Mutations in a minibinder against an acyl-CoA thioester hydrolase

The target is an acyl-CoA thioester hydrolase from Sphaerotilaceae, possibly a single domain of it.

Target sequence: MVFYANYLKFFERGRTEWLRGLGFSQEALRRDEAAMFVVSDTTVRYLRPARLDDEVVVTVRLAESGKASLVIDQQALRGGEVLAEGRIRIGCVDAQTLRPRRIPPNLLASIGPA

Starting binder: SIHMRILGNTPGGLTAVLRLTPEVLAEAEEEEDYEHYAFPPMPKEIRERFAEFLRELDAVDRGLIDQ

Predicted starting complex, target first:
């Protein structure tokens, strides 16, 4: 049986891979933009446990975009059955000051409108 | 780290798959992950002023301040 906190780790990894595939790894954001994302809001529904040796599909779907934050819907599935689902807001901050800042314009251009 | 096989990645989202091996489950259950269960990881400075942080984030998000 998989503890509920494990789904949050799977969701986080999915978001990281999504942005990396668009050219915005966390290292590139810090290096090139002095920016990073932090999670500001999380809502998760746990529907069924996952188990050892399960093959789990993790999804990322951009639900909303603002000038400084993104809202992302995520699911974890096994054989088409939803195990957990969440809505996560991530906010963009300056990597040095940790103050909210606008998402880099080239990132917003890459993801387009929600 | 947790390794996923990417099935699709677009500007609007991603679909990926992972197998829950003992190694994946062990990484997910590290002590640090347990402490993040009730509150997402974030820099201590933000956490200590979280209400102010959220108010400023919302203001930048809506274009009310230019940061």
């Amino acid at each position: 049986m998989v503890f509920y906190a494990n789904y949050l780790k799977f969701f986080e990894r999915g978001r990281t891979e999504w942005l990396r595939g668009l050219g915005f790894s966390q290292e590139a954001l810090r290096r090139d933009e002095a920016a990073m994302f932090v999670v500001s809001d999380t809502t998760v529904r746990y529907l069924r446990p996952a188990r050892l040796d399960d093959e789990v599909v993790v999804t990322v779907r951009l639900a909303e975009s603002g000038k400084a934050s993104l809202v992302i819907d995520q699911q974890a599935l096994r054989g088409g059955e939803v195990l957990a689902e969440g809505r996560i807001r991530i906010g963009c901050v300056d990597a040095q000051t940790l103050r909210p800042r606008r998402i880099p314009p080239n990132l917003l251009a890459s993801i387009g409108p929600a | 780290s947790i390794h996923m096989r990417i099935l699709g990645n677009t500007p609007g989202g991603l679909t990926a798959v992972l197998r829950l091996t003992p190694e994946v489950l062990a990484e997910a259950e590290e002590e640090e992950d347990y402490e993040h269960y009730a509150f997402p990881p974030m820099p201590k400075e933000i956490r200590e002023r979280f209400a102010e942080f959220l108010r400023e984030l919302d203001a930048v998000d809506r274009g009310l301040i230019d940061q």

All structures and changes in binding described here are computed, and none is measured.

L14I/L20F probably impairs binding severely relative to the starting binder. Both mutations lie in the binder's second strand. I14 keeps the leucine's contacts with target E17, W18 and V60, while F20 trades target D54 for V2. Binder N9 also loses its hold on target E17 and W18, so the bulkier ring or the β-branched isoleucine may disturb how the strands sit. The starting binder remains the working design.

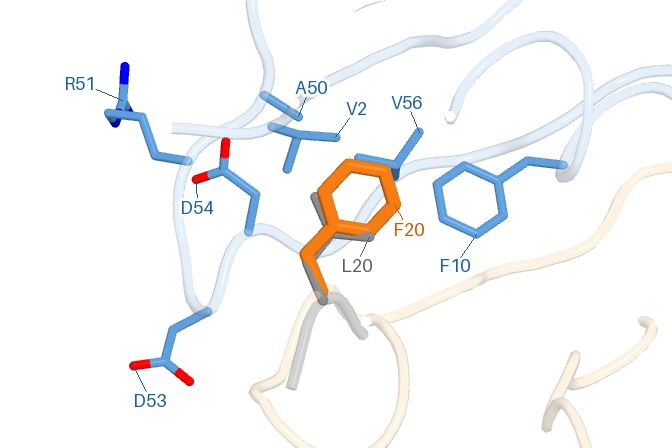
L20F near target F10, A50, D54 and V56, with the old side chain gray, the new one orange and target residues blue. These views use one predicted model apiece and draw its polar contacts as dashes; only those that persist from model to model count as bonds in the text.

Binding to the target, given N9Q/F50R, is predicted to rise. In the first strand, Q9 gives up a hydrogen bond to the backbone of target E17, keeps one to W18 and reaches G21. In the third helix, F50 only grazes target S40, whereas R50 hydrogen-bonds to its backbone and forms a salt bridge with target D41. Arginine plausibly suits this polar patch better, although the two mutations cannot be credited separately. Both enter the working design.

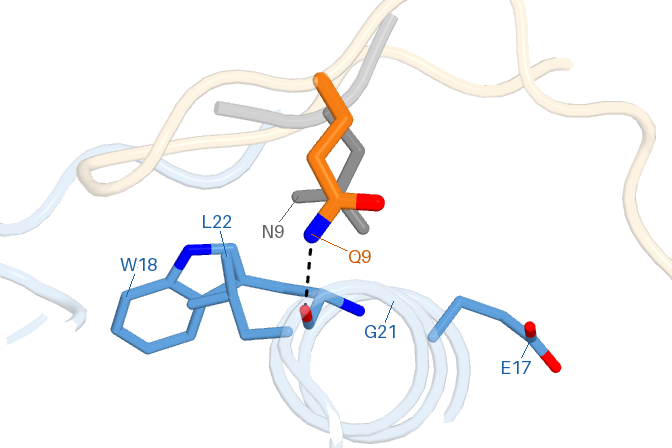
N9Q with target E17, W18, G21 and L22.

With F39L/E56P, predicted binding weakens. The loop residue F39 nestles among target R15, L19, F37 and I90, and the smaller leucine leaves this largely hydrophobic site for target E12. In the third helix, proline removes the salt bridge to target R99 and may strain the backbone. Neither mutation is kept.

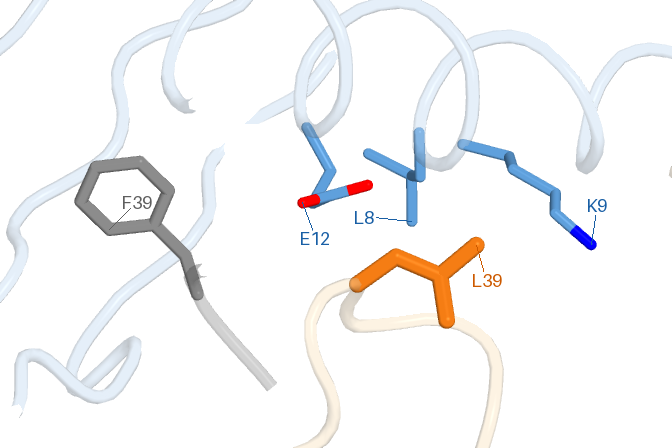
F39L with target L8, K9 and E12, the old binder overlaid on the new pose.

Y37E/E56Q probably impairs binding. The loop tyrosine lies against target E12 and R13, while glutamate touches V39 instead. Q56 still meets target P100 but lacks the charge to pair with R99. Either loss could matter, and the variant is dropped.

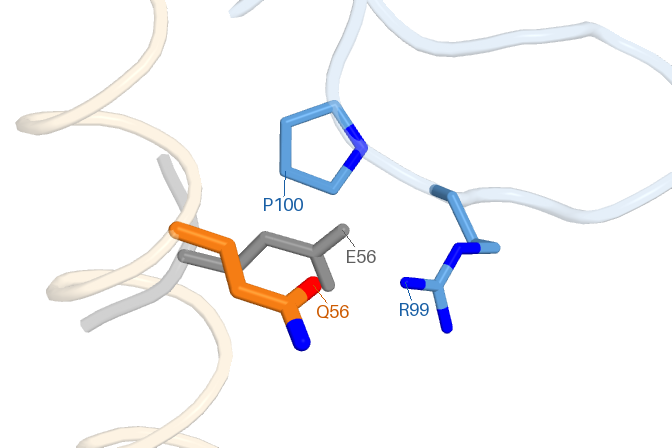
E56Q with target R99 and P100.

Given L20K/H36R, binding is expected to drop sharply. L20 rests against target F10, D54 and V56, but lysine keeps contact only with D53, and binder I2 and M4 also leave target F10. Loop position 36 has no lasting contact before or after. A charge in place of the hydrophobic leucine is the likelier cause, and the working design stands.

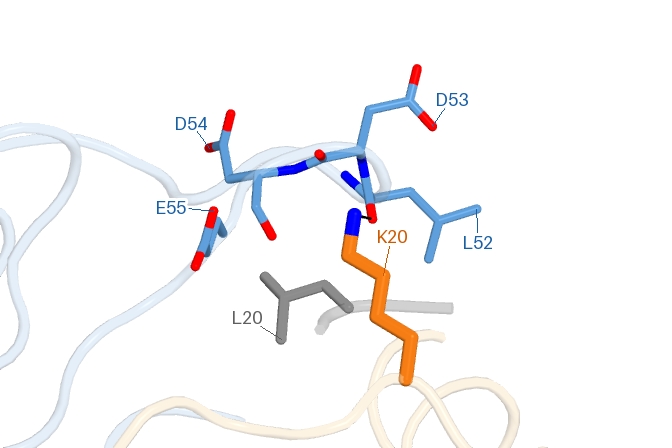
L20K with target L52, D53, D54 and E55, the old binder overlaid on the new pose.

With R49Q/I65D, modelled binding weakens greatly. Both are loop positions. Glutamine loses the arginine's faint contact with target T97 and L98, while D65 gains a salt bridge to target R102. These changes explain little, although binder I2, M42 and P43 also lose contacts, suggesting a wider shift. The pair is discarded.

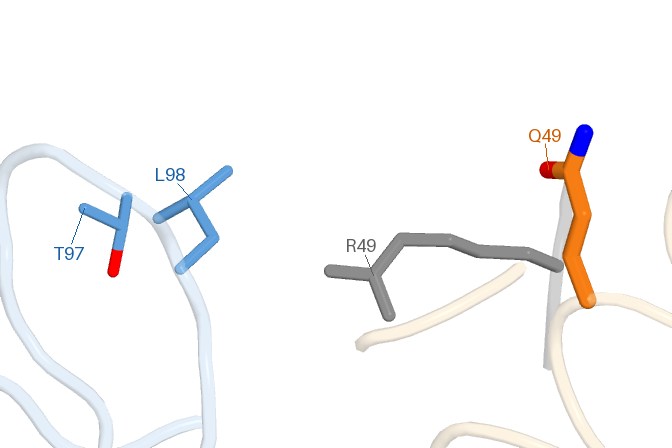
R49Q with target T97 and L98.

L18I/A38K probably makes no difference to binding. In the second strand, I18 keeps target F10 and the backbone pairing with V56, while its side chain moves from V56 to V58. In the loop, lysine loses the alanine's contact with target T16. The changes appear tolerated together, but neither is carried forward.

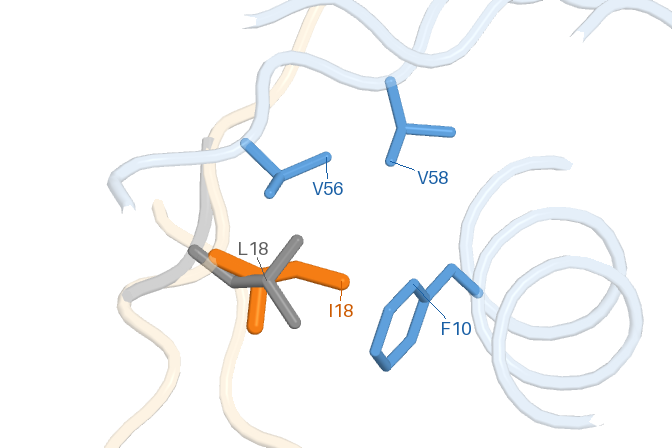
L18I with target F10, V56 and V58.

Predicted binding, given E31S/I46A, drops. The loop serine adds hydrogen bonds to target K9 and R13, where glutamate only skims K9. In the second helix, alanine loses the isoleucine's contacts with target V38 and L98, and nearby binder M42, P43 and E45 lose contacts too. The missing hydrophobic packing seems to outweigh the polar gains, and the variant is set aside.

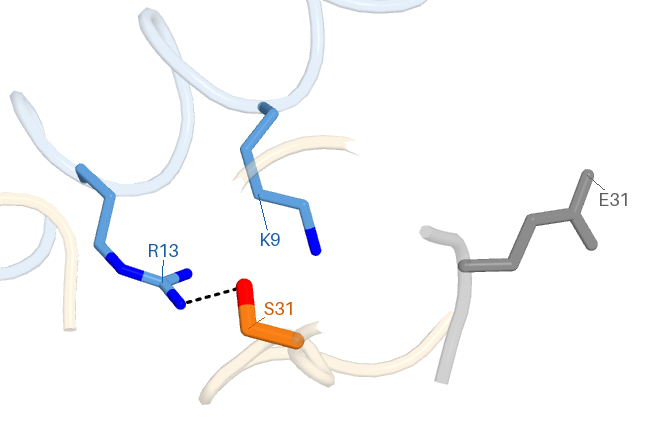
E31S with target K9 and R13, the old binder overlaid on the new pose.

With I6H/P11Q, binding is predicted to weaken. H6, in the first strand, adds a hydrogen bond to target E17. Q11, in the following loop, keeps the proline's contacts with target W18 and I111 and bonds to the backbone of S110. The contacts do not explain the decline, though exposed hydrogen bonds often repay little of the cost of displacing water. Neither mutation is kept.

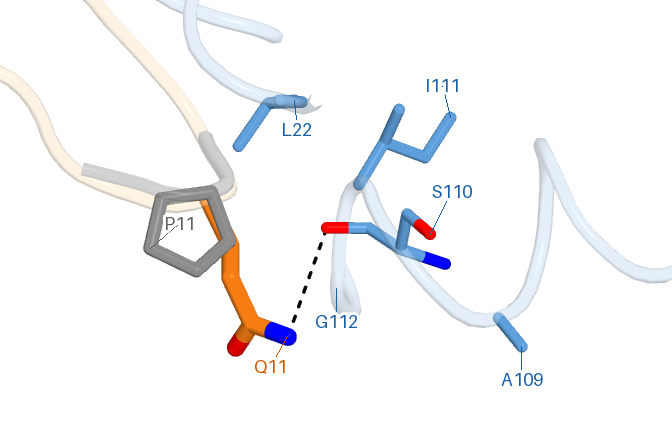
P11Q with target L22, S110, I111 and G112.

S1T/E31D probably leaves binding about the same. The first residue only brushes target R13 as either serine or threonine, and the shorter D31 loses a marginal contact with target K9. Both side chains appear peripheral, and the working design is unchanged.

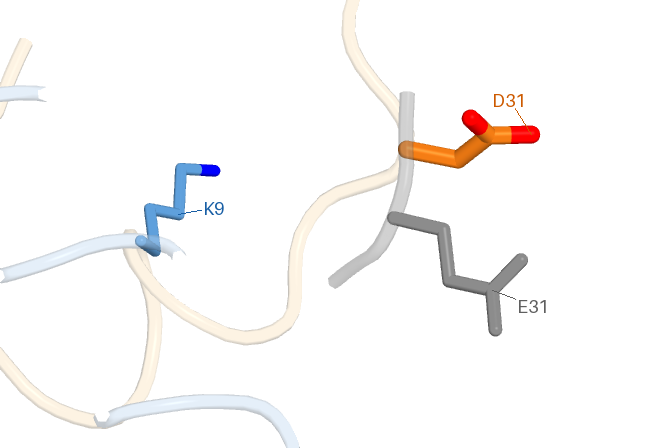
E31D with target K9.

Given F53Y/G63A, computed binding stays roughly level. In the third helix, Y53 retains the ring contacts with target V93 and P100, and its hydroxyl bonds to S40. The loop residue A63 settles against target K67. Binder V60 and Q67 lose contacts with target P100, which may offset these gains. The pair is not adopted.

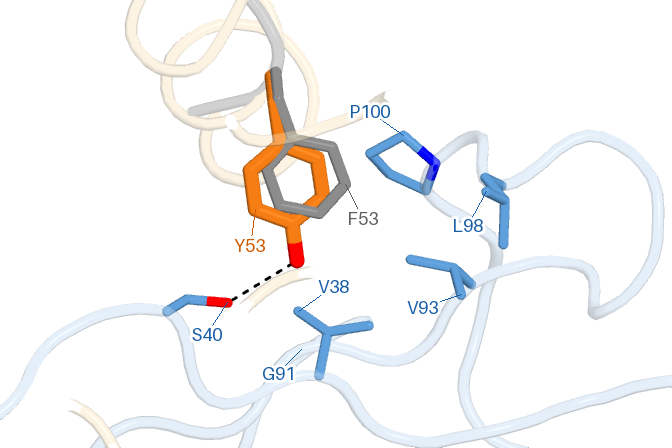
F53Y with target V38, S40, V93 and P100.

With A16F/P22I, predicted binding holds steady. F16 preserves the strand's backbone pairing with target V58 and lays its ring against G14 and V58, but binder M4 loses V58, so one contact may simply replace another. In the first helix, I22 touches target L52 as proline does. The working design stays the same.

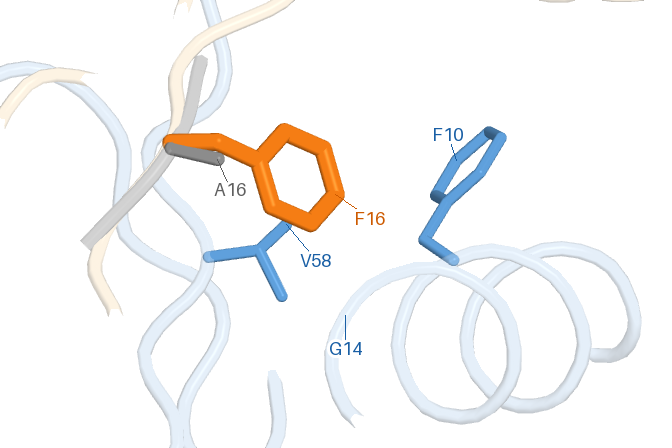
A16F with target F10, G14 and V58.

P11A/A51E probably impairs binding. A11 stays against target I111 and exchanges a backbone hydrogen bond to W18 for one to G112. Position 51, in the third helix, has no stable target contact with either residue, yet binder I2, M42 and P43 lose theirs. The effect may be indirect, and the variant is not kept.

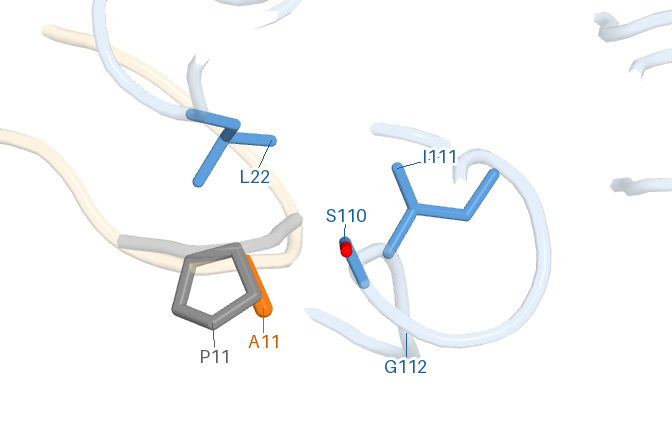
P11A with target L22, S110, I111 and G112.

Binding, given P11A/A51G, is predicted to rise. A11 again bonds to the backbone of target G112, plausibly using the amide hydrogen that proline lacks, and binder Y37 gains a backbone hydrogen bond to target Q26. G51 makes no lasting contact. This variant differs from the previous one only at position 51, so that residue matters, perhaps by influencing how the helix sits. The contribution of P11A alone is unknown. Both mutations join the working design.

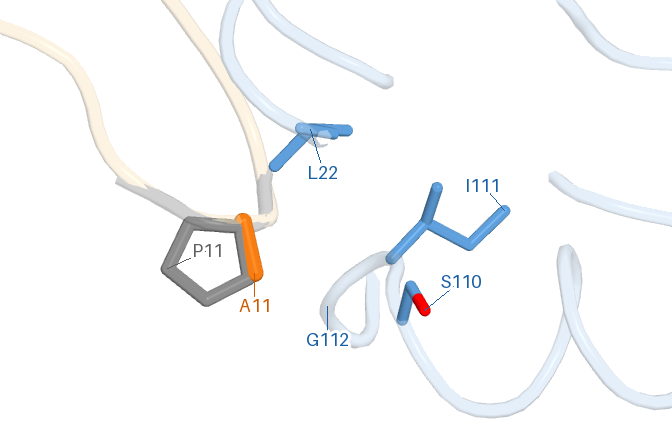
P11A with target L22, S110, I111 and G112.

With P40E/E56A, modelled binding weakens sharply. The loop residue P40 touches target Q26 and pairs its backbone with V39, and glutamate does neither, possibly because the loop needs proline's rigidity. A56 loses the salt bridge to target R99, as P56 and Q56 do. The pair is rejected.

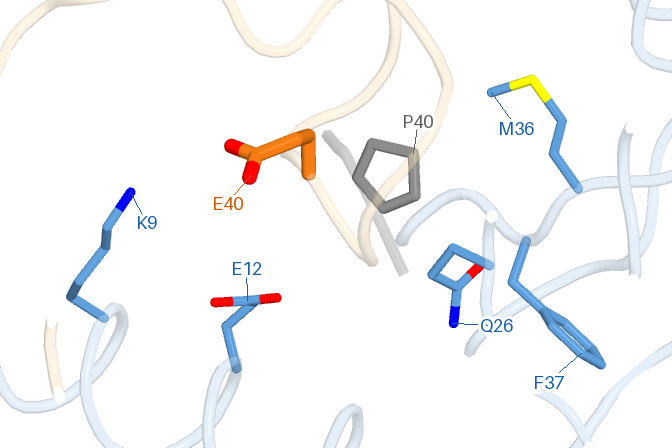
P40E with target E12, Q26, M36 and F37.

E29R/F53W probably impairs binding. In the first helix, R29 touches target F3, where glutamate only grazes K9. W53 keeps target V38, V93 and P100 and adds S40 and a hydrogen bond to the L98 backbone. However, binder A28 and E30 lose backbone hydrogen bonds to target K9. The new positive charge near K9 or the larger ring may be responsible, and neither is retained.

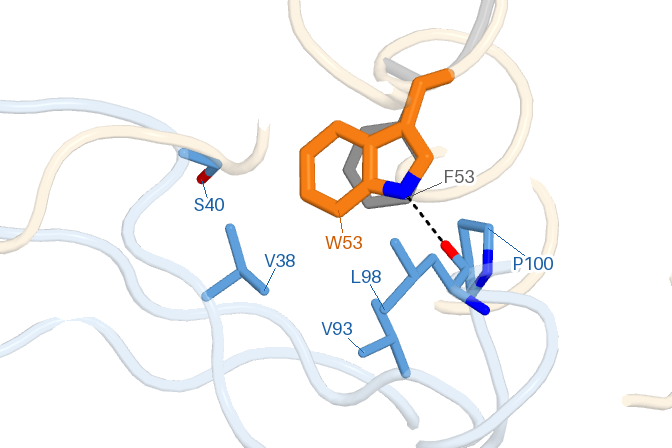
F53W with target V38, S40, V93, L98 and P100.

Given I2S/E32K, binding is expected to drop. Near the N terminus, serine abandons the isoleucine's contact with target F10 for hydrogen bonds to R13 and E17. The charge reversal at loop position 32 removes a salt bridge to target K9 and may repel it. The working design is unchanged.

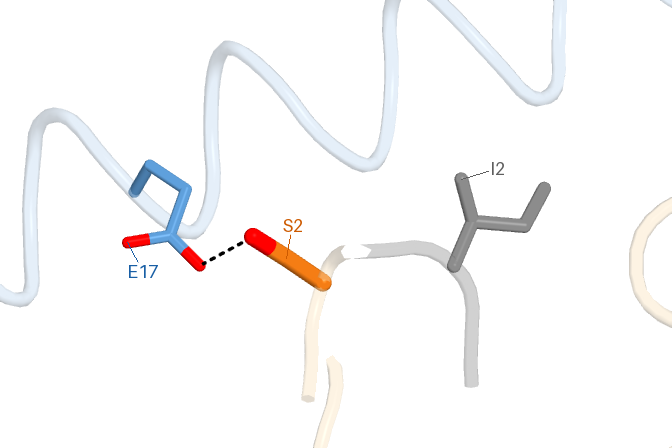
I2S with target E17, the old binder overlaid on the new pose.

With L18F/L20I, predicted binding weakens. Both strand residues keep their backbone pairing and their contacts with target F10 and V56. F18 adds target V58, and I20 trades D54 for A50, R51 and L52. The broader contact does not account for the decline, although the new shapes may fit less comfortably than leucine. The variant is dropped.

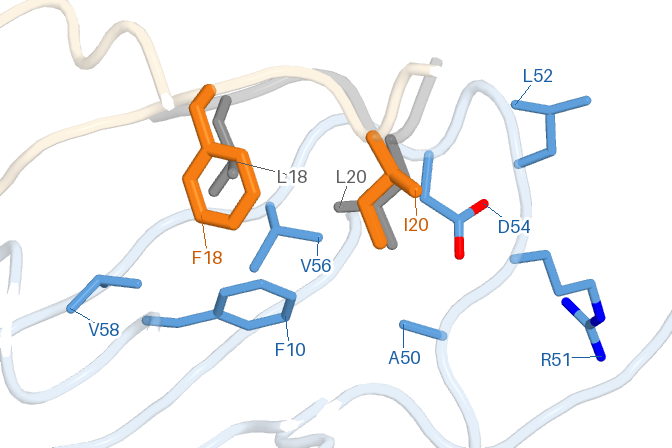
L18F/L20I with target F10, A50, L52, V56 and V58.

The best design overall carries N9Q/P11A/F50R/A51G. It is predicted to bind far better than the starting binder, and its interface is modelled with confidence.

Final binder: SIHMRILGQTAGGLTAVLRLTPEVLAEAEEEEDYEHYAFPPMPKEIRERRGEFLRELDAVDRGLIDQ

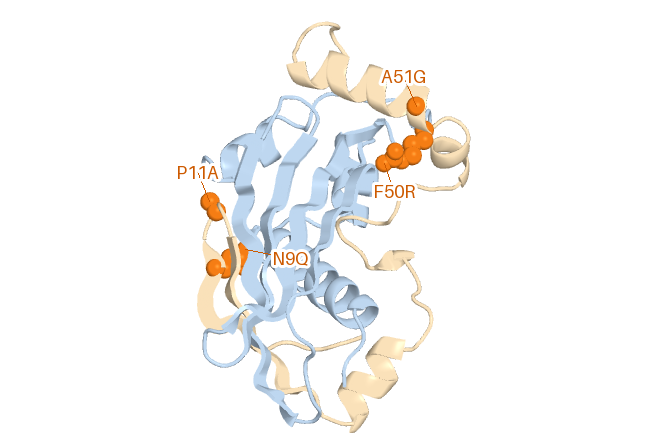
The final complex, with the target pale blue, the binder pale orange and the changed side chains as orange spheres.

The predictions favor a binder whose second strand pairs with the target backbone from D53 to L62 and covers target F10, W18, V56 and V60 with aliphatic side chains at binder positions 14, 18 and 20. Leucine is the best-supported choice at position 20, since every variant replacing it fares worse. They also favor F39 in the site lined by target L19, F37 and I90, followed by P40, with I46 against target V38 and L98 and phenylalanine or tyrosine at position 53 against target V93 and P100. Binder L57 and V60 extend this hydrophobic face but remain untested.

Around these patches the predictions favor complementary charges: binder R50 for target D41, E56 for target R99 and E32 for target K9. Binder D58 and D61 pair with target R89, and D66 with target R102, though these too are untested. The favored design also has glutamine at position 9, alanine at 11 and glycine rather than glutamate at 51. Because mutations come in pairs, most individual preferences are inferences. The changes to avoid appear to be shrinking hydrophobic anchors or making them polar, removing these salt bridges, and counting on extra bulk or hydrogen bonds alone to improve predicted binding.